Interviewer: The target is a DUF952 domain-containing protein from Streptacidiphilus.

Target sequence: MLFHLTPLDAWLEHPDRPYTTPSLALEGFIHCSADEDQALEVANARFRAARGPLMVLLVDEGVLDPPVRWEEAKDGGTYPHVYGPVNRAAVVGMLEVRRDAEGRWASLAVWS

Starting nanobody, numbered sequentially along the chain: QVQLVETGGGSVQAGDSLTLSCAASERLSYFDVIGWYRQVPGKEREPVAALDTSDGSTNYADSVEGRFTISRDNAKNTMYLRMSSLKPEDTAVYYCAAEYYTWLGSRLDYWGQGTQVTVSS

Predicted starting complex, target first:
Amino acid sequence: MLFHLTPLDAWLEHPDRPYTTPSLALEGFIHCSADEDQALEVANARFRAARGPLMVLLVDEGVLDPPVRWEEAKDGGTYPHVYGPVNRAAVVGMLEVRRDAEGRWASLAVWS
Amino acid sequence: QVQLVETGGGSVQAGDSLTLSCAASERLSYFDVIGWYRQVPGKEREPVAALDTSDGSTNYADSVEGRFTISRDNAKNTMYLRMSSLKPEDTAVYYCAAEYYTWLGSRLDYWGQGTQVTVSS
Repeated sequence: MLFHLTPLDAWLEHPDRPYTTPSLALEGFIHCSADEDQALEVANARFRAARGPLMVLLVDEGVLDPPVRWEEAKDGGTYPHVYGPVNRAAVVGMLEVRRDAEGRWASLAVWS
Repeated sequence: QVQLVETGGGSVQAGDSLTLSCAASERLSYFDVIGWYRQVPGKEREPVAALDTSDGSTNYADSVEGRFTISRDNAKNTMYLRMSSLKPEDTAVYYCAAEYYTWLGSRLDYWGQGTQVTVSS
């Protein structure tokens, strides 16, 4: 199971097409995380100031069309990278990222 | 891969106007900053004009402020540098450029091949 952070409006923008990101166009891959803890670290590092709902897409690697590579990032961590647009059938769930009282991204909750 | 392609360079006389174009292979909104640099042989490449893609704000080098205007057409994935009141000291190779900040905080810079602008007195 791969975890992908996205603003909700980016997920909804073109719902009839595979999901893409600027990073796919500019870096050649879509950034994912291995687990909840890694996803929350990225949320606080990259999406601290985000407005509106921030989501984690649960991506099933077995359904995913593009290849996945586990690659070392600048911070020394190893992250799954999706080398192509995400076919929407591979997204098997969505969780909302919730802030704590101090405004930090602190938990994942079932989206409703 | 990202491609930036400049056109519109050439030779002109002092006081003339010239507009450079830069076509991008990706949406301009994917980048955080777009802009123009120039380089005179034997000197370092220097910034000329920049545009923040999020809010459209611009900034210019002091030597060109009031004479040069950066603009964009998002529908055509093209940015422009309108240069007026050209001076011989504006002679340089002009490069379009784009900056993108990755998810992990690194910066990627993309450059065109450059186009020569020559201003004769």

Designer: All structures and changes in binding here are predictions, not measurements.

Interviewer: In the nanobody's CDR3, Tyr110 hydrogen-bonds to the backbone of the target's Leu26. What does Y110H do?

Designer: Predicted binding is about the same, so the starting design remains the template. His110 has no steady contact with the target, which suggests that the hydrogen bond contributes little.

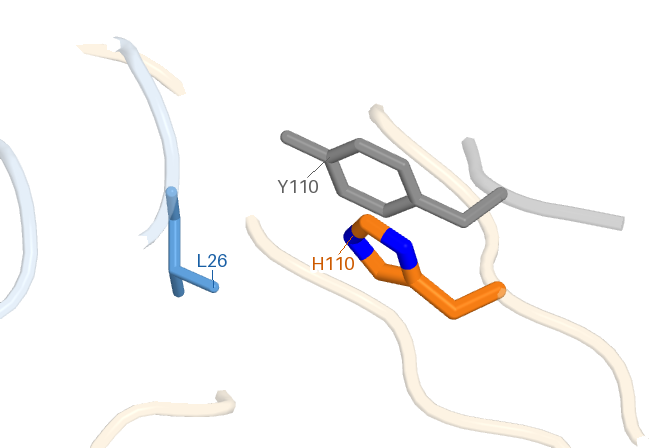
Y110H near Leu26, with the old side chain in gray, the new one in orange and target residues in blue. Dashes in these pictures mark polar contacts in a single prediction; the text follows the consensus of the predictions, so the two can differ.

Interviewer: Tyr100, also in CDR3, packs against Leu26 and Glu27 in a target helix and hydrogen-bonds to Glu27. What about Y100L?

Designer: That mutant is a poorer predicted binder, and it cannot be placed on the target with confidence. Leucine keeps the hydrophobic character but lacks the flat ring and the hydroxyl, so either could be what is missing.

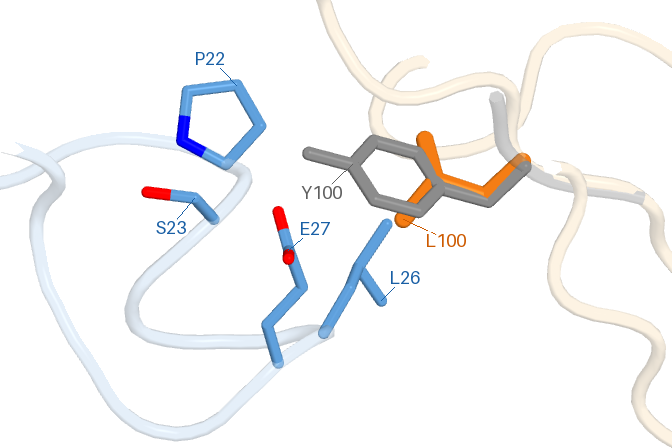
Y100L laid onto the template's pose, with the target's Pro22, Ser23, Leu26 and Glu27.

Interviewer: Over in CDR1, Glu26 rests against the target's Ala25. How does E26A fare?

Designer: It makes no real difference to predicted binding. The alanine only grazes the target's Leu26, so the long acidic side chain seems dispensable.

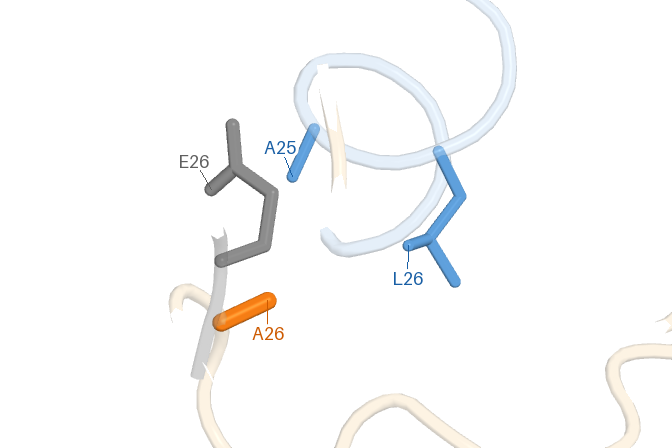
E26A beside the target's Ala25 and Leu26.

Interviewer: Y100S replaces the tyrosine on the target's Leu26 and Glu27 with a small residue that still has a hydroxyl. What happens?

Designer: It is a predicted loss, again with no reliable pose. Serine's hydroxyl sits close to the backbone and probably cannot stand in for the reach and surface of tyrosine.

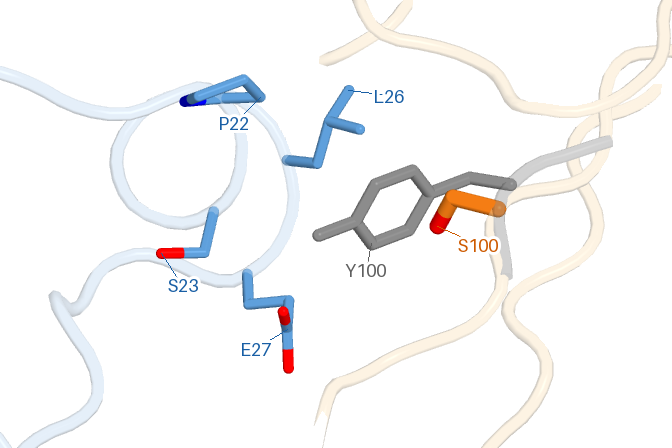
Y100S with the target's Pro22, Ser23, Leu26 and Glu27.

Interviewer: And Y110T, at the tyrosine that bonds to the backbone of the target's Leu26?

Designer: Predicted binding holds level. Like histidine, threonine makes no lasting contact, which strengthens the case that this position is tolerant.

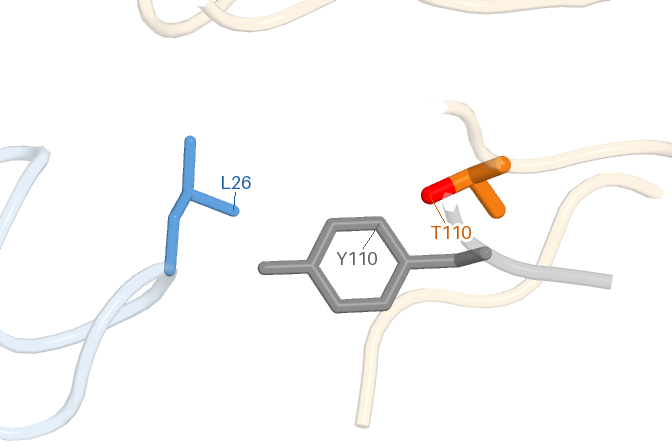
Y110T near the target's Leu26.

Interviewer: Tyr30 in CDR1 lies against the target's Pro22, Ala25 and Leu26. What comes of Y30R?

Designer: The mutant is predicted to bind worse, and its placement is uncertain. Those helix residues form a nonpolar patch, which plausibly suits an aromatic ring better than a flexible, charged side chain. The template is still the starting design.

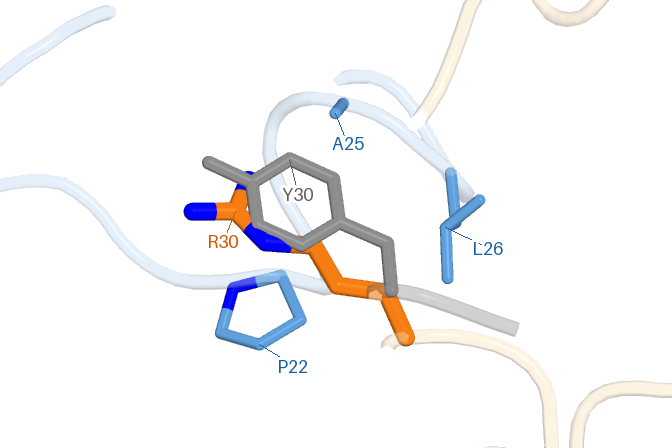
Y30R with the target's Pro22, Ala25 and Leu26.

Interviewer: Trp103 in CDR3 packs against the target's His31, Val42 and Arg46. What does W103Q do?

Designer: It gives a better predicted binder and becomes the template. Gln103 touches the same residues. Nearby, the nanobody's Leu104 shifts from the target's Ala73 to Tyr79, while its Glu26 gains contact with the target's Leu26. A slimmer side chain may let the loop settle differently in this setting, but the contacts offer no clear explanation.

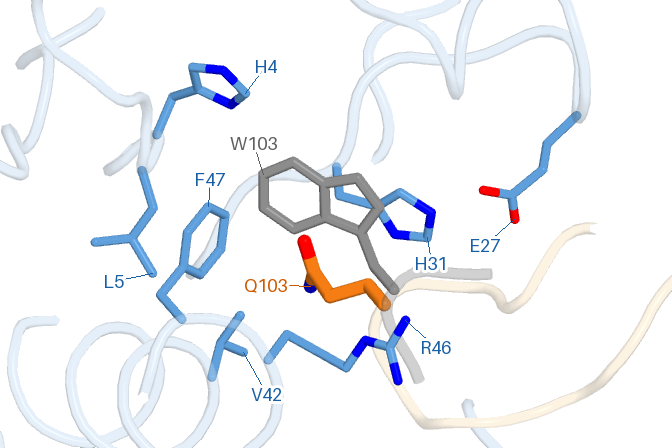
W103Q among the target's His4, Leu5, Glu27, His31, Val42, Arg46 and Phe47.

Interviewer: So Leu104 now sits against Tyr79, on a target strand. What about L104E?

Designer: That is a predicted gain, and it joins W103Q in the template. Glu104 hydrogen-bonds to the target's His31 and His81 and packs against both, as well as Ala73 and Tyr79. The nanobody's Glu26 slips off Leu26. The likely reason for the gain is that a carboxylate can accept hydrogen bonds from histidines, which leucine cannot, while the rest of the side chain still packs.

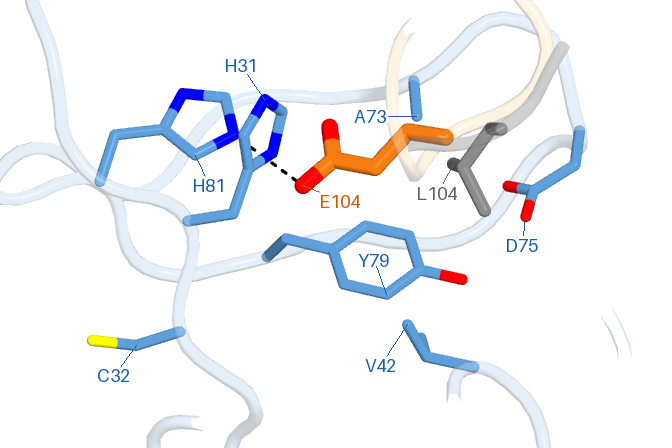
L104E with the target's His31, Val42, Ala73, Tyr79 and His81.

Interviewer: Thr102 in the same loop touches the target's Glu27, and its backbone hydrogen-bonds to Arg46. How does T102N turn out?

Designer: It is predicted to bind better, so it is carried forward too. Asn102 keeps the threonine's contacts, adds a hydrogen bond to Glu27 and packs against His31. The nanobody's Glu26 also returns to the target's Leu26. Asparagine's amide reaches farther than threonine's hydroxyl, which probably lets it donate to the carboxylate.

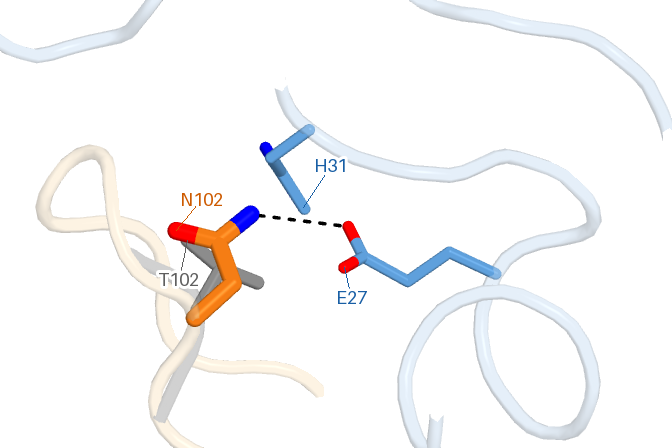
T102N beside the target's Glu27 and His31.

Interviewer: E104L restores leucine where glutamate bonds to the target's His31 and His81. What happens on this template?

Designer: The result is a predicted loss, and Glu104 stays. Leucine touches only Tyr79, and the backbone bond from the nanobody's Tyr101 to Arg46 also goes. The comparison now agrees in both directions, which supports the idea that the histidines favor a hydrogen-bond acceptor.

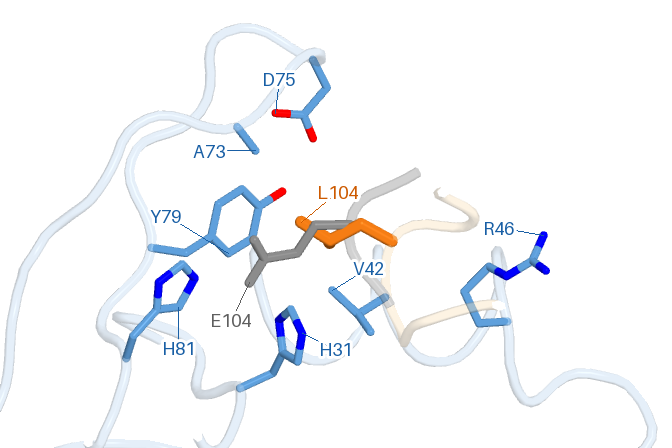
E104L with the target's His31, Ala73, Tyr79 and His81.

Interviewer: Gln103 currently packs against the target's His31, Val42 and Phe47. What about restoring tryptophan with Q103W?

Designer: Predicted binding is essentially unchanged, and the template keeps glutamine. Tryptophan adds contacts with the target's His4, Leu5 and Cys32, but Glu104 stops packing on His81 and the nanobody's Glu26 leaves Ala25. These changes may cancel. Glutamine's earlier advantage apparently depends on its neighbors, since it does not show with Asn102 and Glu104 present.

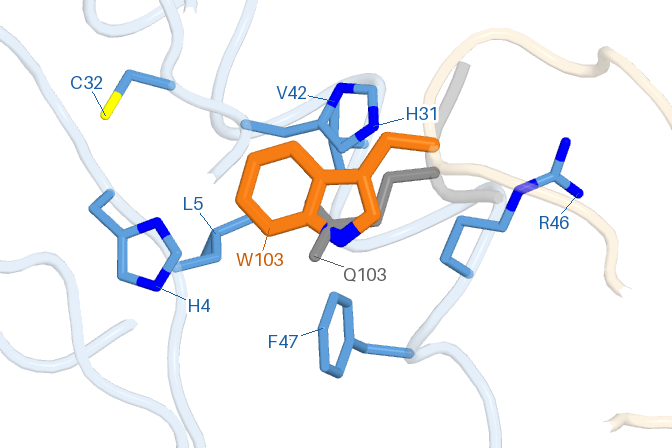
Q103W among the target's His4, Leu5, His31, Cys32, Val42 and Phe47.

Interviewer: Asn102 bonds to the target's Glu27, touches His31 and holds Arg46 through its backbone. What does N102W do?

Designer: It makes a far poorer predicted binder. Trp102 hydrogen-bonds to His31 and packs against His31, Val42 and Arg46, but loses the bonds to Glu27 and Arg46. Elsewhere, Gln103 reaches the target's Ala45, Glu104 forms a backbone bond with Lys74, and Ser106 bonds to Glu27. Meanwhile, the nanobody's Val2 and Glu26 come away from the helix bearing Leu26. The bulky ring seems to force a rearrangement that the new contacts cannot pay for.

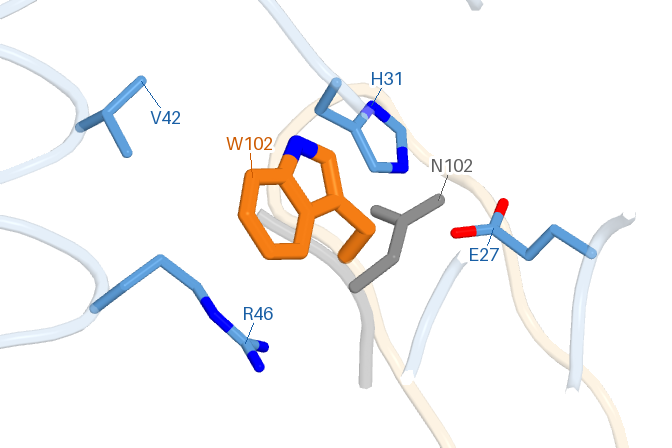
N102W with the target's Glu27, His31, Val42 and Arg46.

Interviewer: Ser106 in CDR3 just brushes Lys74 in a target loop. How about S106D?

Designer: The predicted effect is neutral, so serine stays. Asp106 packs against Lys74, but no salt bridge appears despite the opposite charges. A flexible lysine at the edge of an interface may have little to offer.

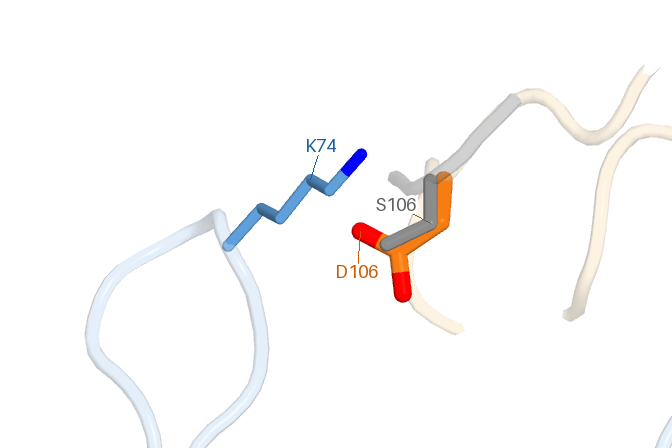
S106D beside the target's Lys74.

Interviewer: Tyr100 still covers the target's Leu26 and bonds to Glu27. What happens with Y100N?

Designer: This mutant is predicted to bind worse. Asn100 retains Leu26 but loses Glu27, which the nanobody's Leu108 now touches, and Glu26 in CDR1 loses its contacts with the helix. An amide probably offers too little surface to replace the ring.

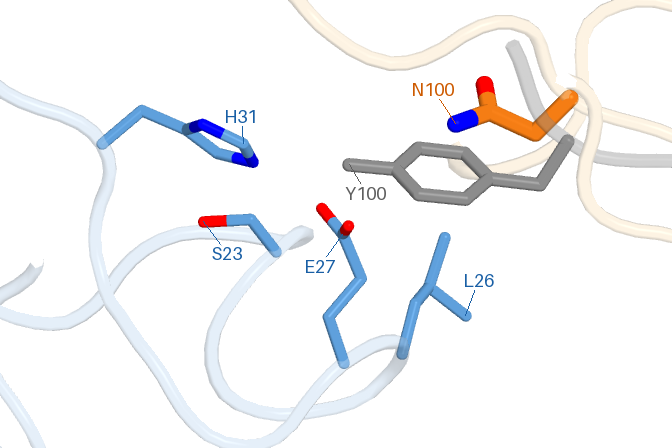
Y100N with the target's Ser23, Leu26, Glu27 and His31.

Interviewer: Y100F removes only the hydroxyl from that tyrosine on Leu26 and Glu27. What is the result?

Designer: There is no appreciable predicted gain or loss, and the template keeps tyrosine. Phe100 packs against the target's Ser23, Leu26 and Glu27 without the hydrogen bond. Leu108 also meets Glu27, and Tyr101 loses its bond to Arg46. Taken with leucine, serine and asparagine, this points to the aromatic ring as the important feature.

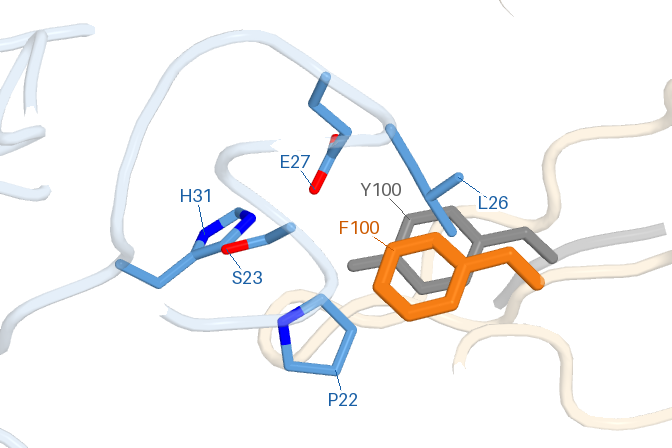
Y100F with the target's Pro22, Ser23, Leu26, Glu27 and His31.

Interviewer: Tyr101 itself meets the target's Arg46 through a backbone hydrogen bond. What about Y101F?

Designer: The mutant is predicted to bind about as well as the template, although Phe101 has no consistent target contact. It is unclear why removing a side-chain hydroxyl disturbs a backbone bond, but neither appears essential.

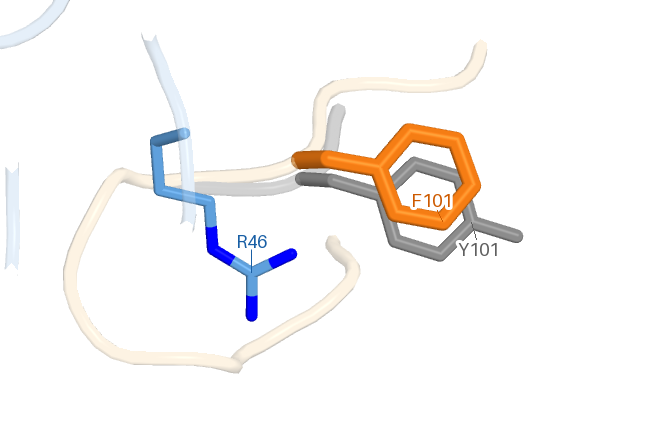
Y101F near the target's Arg46.

Interviewer: Q103R puts a positive charge where glutamine touches the target's His31, Val42 and Phe47. How does it fare?

Designer: Predicted binding stays much the same, and the mutation is not kept. Arg103 preserves that packing and hydrogen-bonds to the backbone of the target's Leu5, while Tyr101's bond to Arg46 drops out. On this template, the site seems to accept quite different side chains that are long enough to fill it.

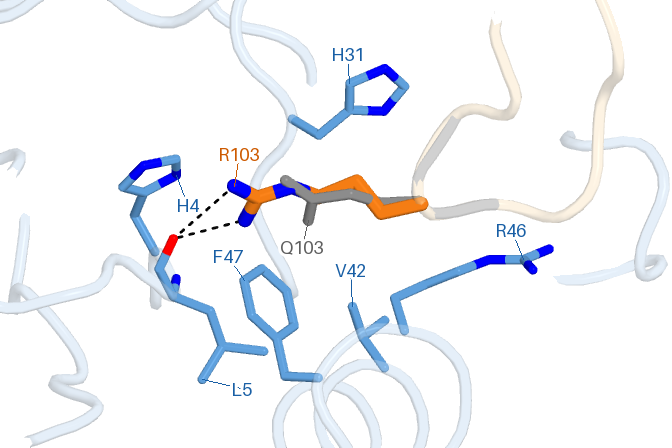
Q103R among the target's Leu5, His31, Val42, Arg46 and Phe47.

Interviewer: What does Y100S do on the present template, where the tyrosine again contacts the target's Leu26 and Glu27?

Designer: It is a predicted loss here too. Ser100 scarcely reaches Leu26, and the nanobody's Glu26 loses that residue as well. Leu108 picks up Glu27, but neither this nor the mutations at positions 102 to 104 seem to make up for the missing ring.

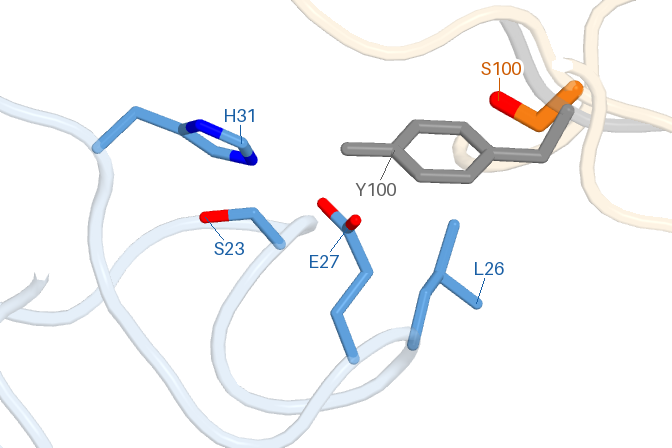
Y100S with the target's Ser23, Leu26, Glu27 and His31.

Interviewer: Which design comes out best overall?

Designer: The template carrying T102N, W103Q and L104E. It is a far better predicted binder than the starting nanobody, though its modelled interface is only moderately confident.

Final sequence: QVQLVETGGGSVQAGDSLTLSCAASERLSYFDVIGWYRQVPGKEREPVAALDTSDGSTNYADSVEGRFTISRDNAKNTMYLRMSSLKPEDTAVYYCAAEYYNQEGSRLDYWGQGTQVTVSS

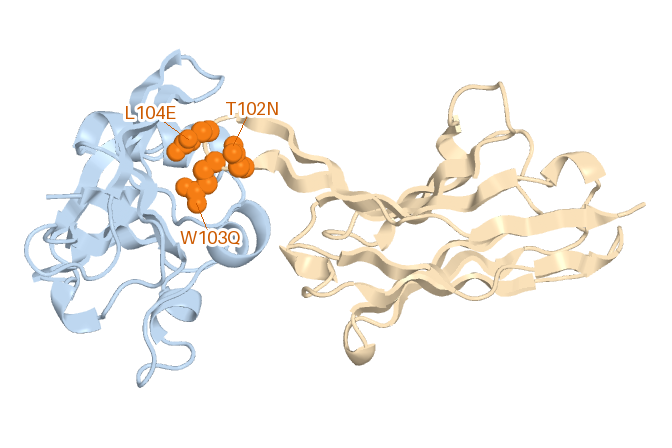
The whole final complex, with the target in pale blue, the nanobody in pale orange and the mutated side chains as orange spheres.

Interviewer: What does this target want from a binder?

Designer: The predictions favor aromatic cover for the target helix running from Pro22 to Glu27. The nanobody's Tyr30 and Tyr100 supply it, and phenylalanine serves about equally at 100. Phe31 also lies against Leu26, and Arg27 forms a salt bridge with the target's Glu13, but neither is tested by mutation.

Around the target's His31, they favor well-placed polar groups: a compact donor such as asparagine at nanobody position 102 for Glu27, and glutamate at 104 for His31 and His81. Once those are present, position 103 takes glutamine, arginine or tryptophan. Nanobody positions 26, 101, 106 and 110 are indifferent to the substitutions tried.

The changes to avoid, by these predictions, are a nonaromatic residue at 100, arginine at 30, leucine at 104 and especially the bulk of tryptophan at 102.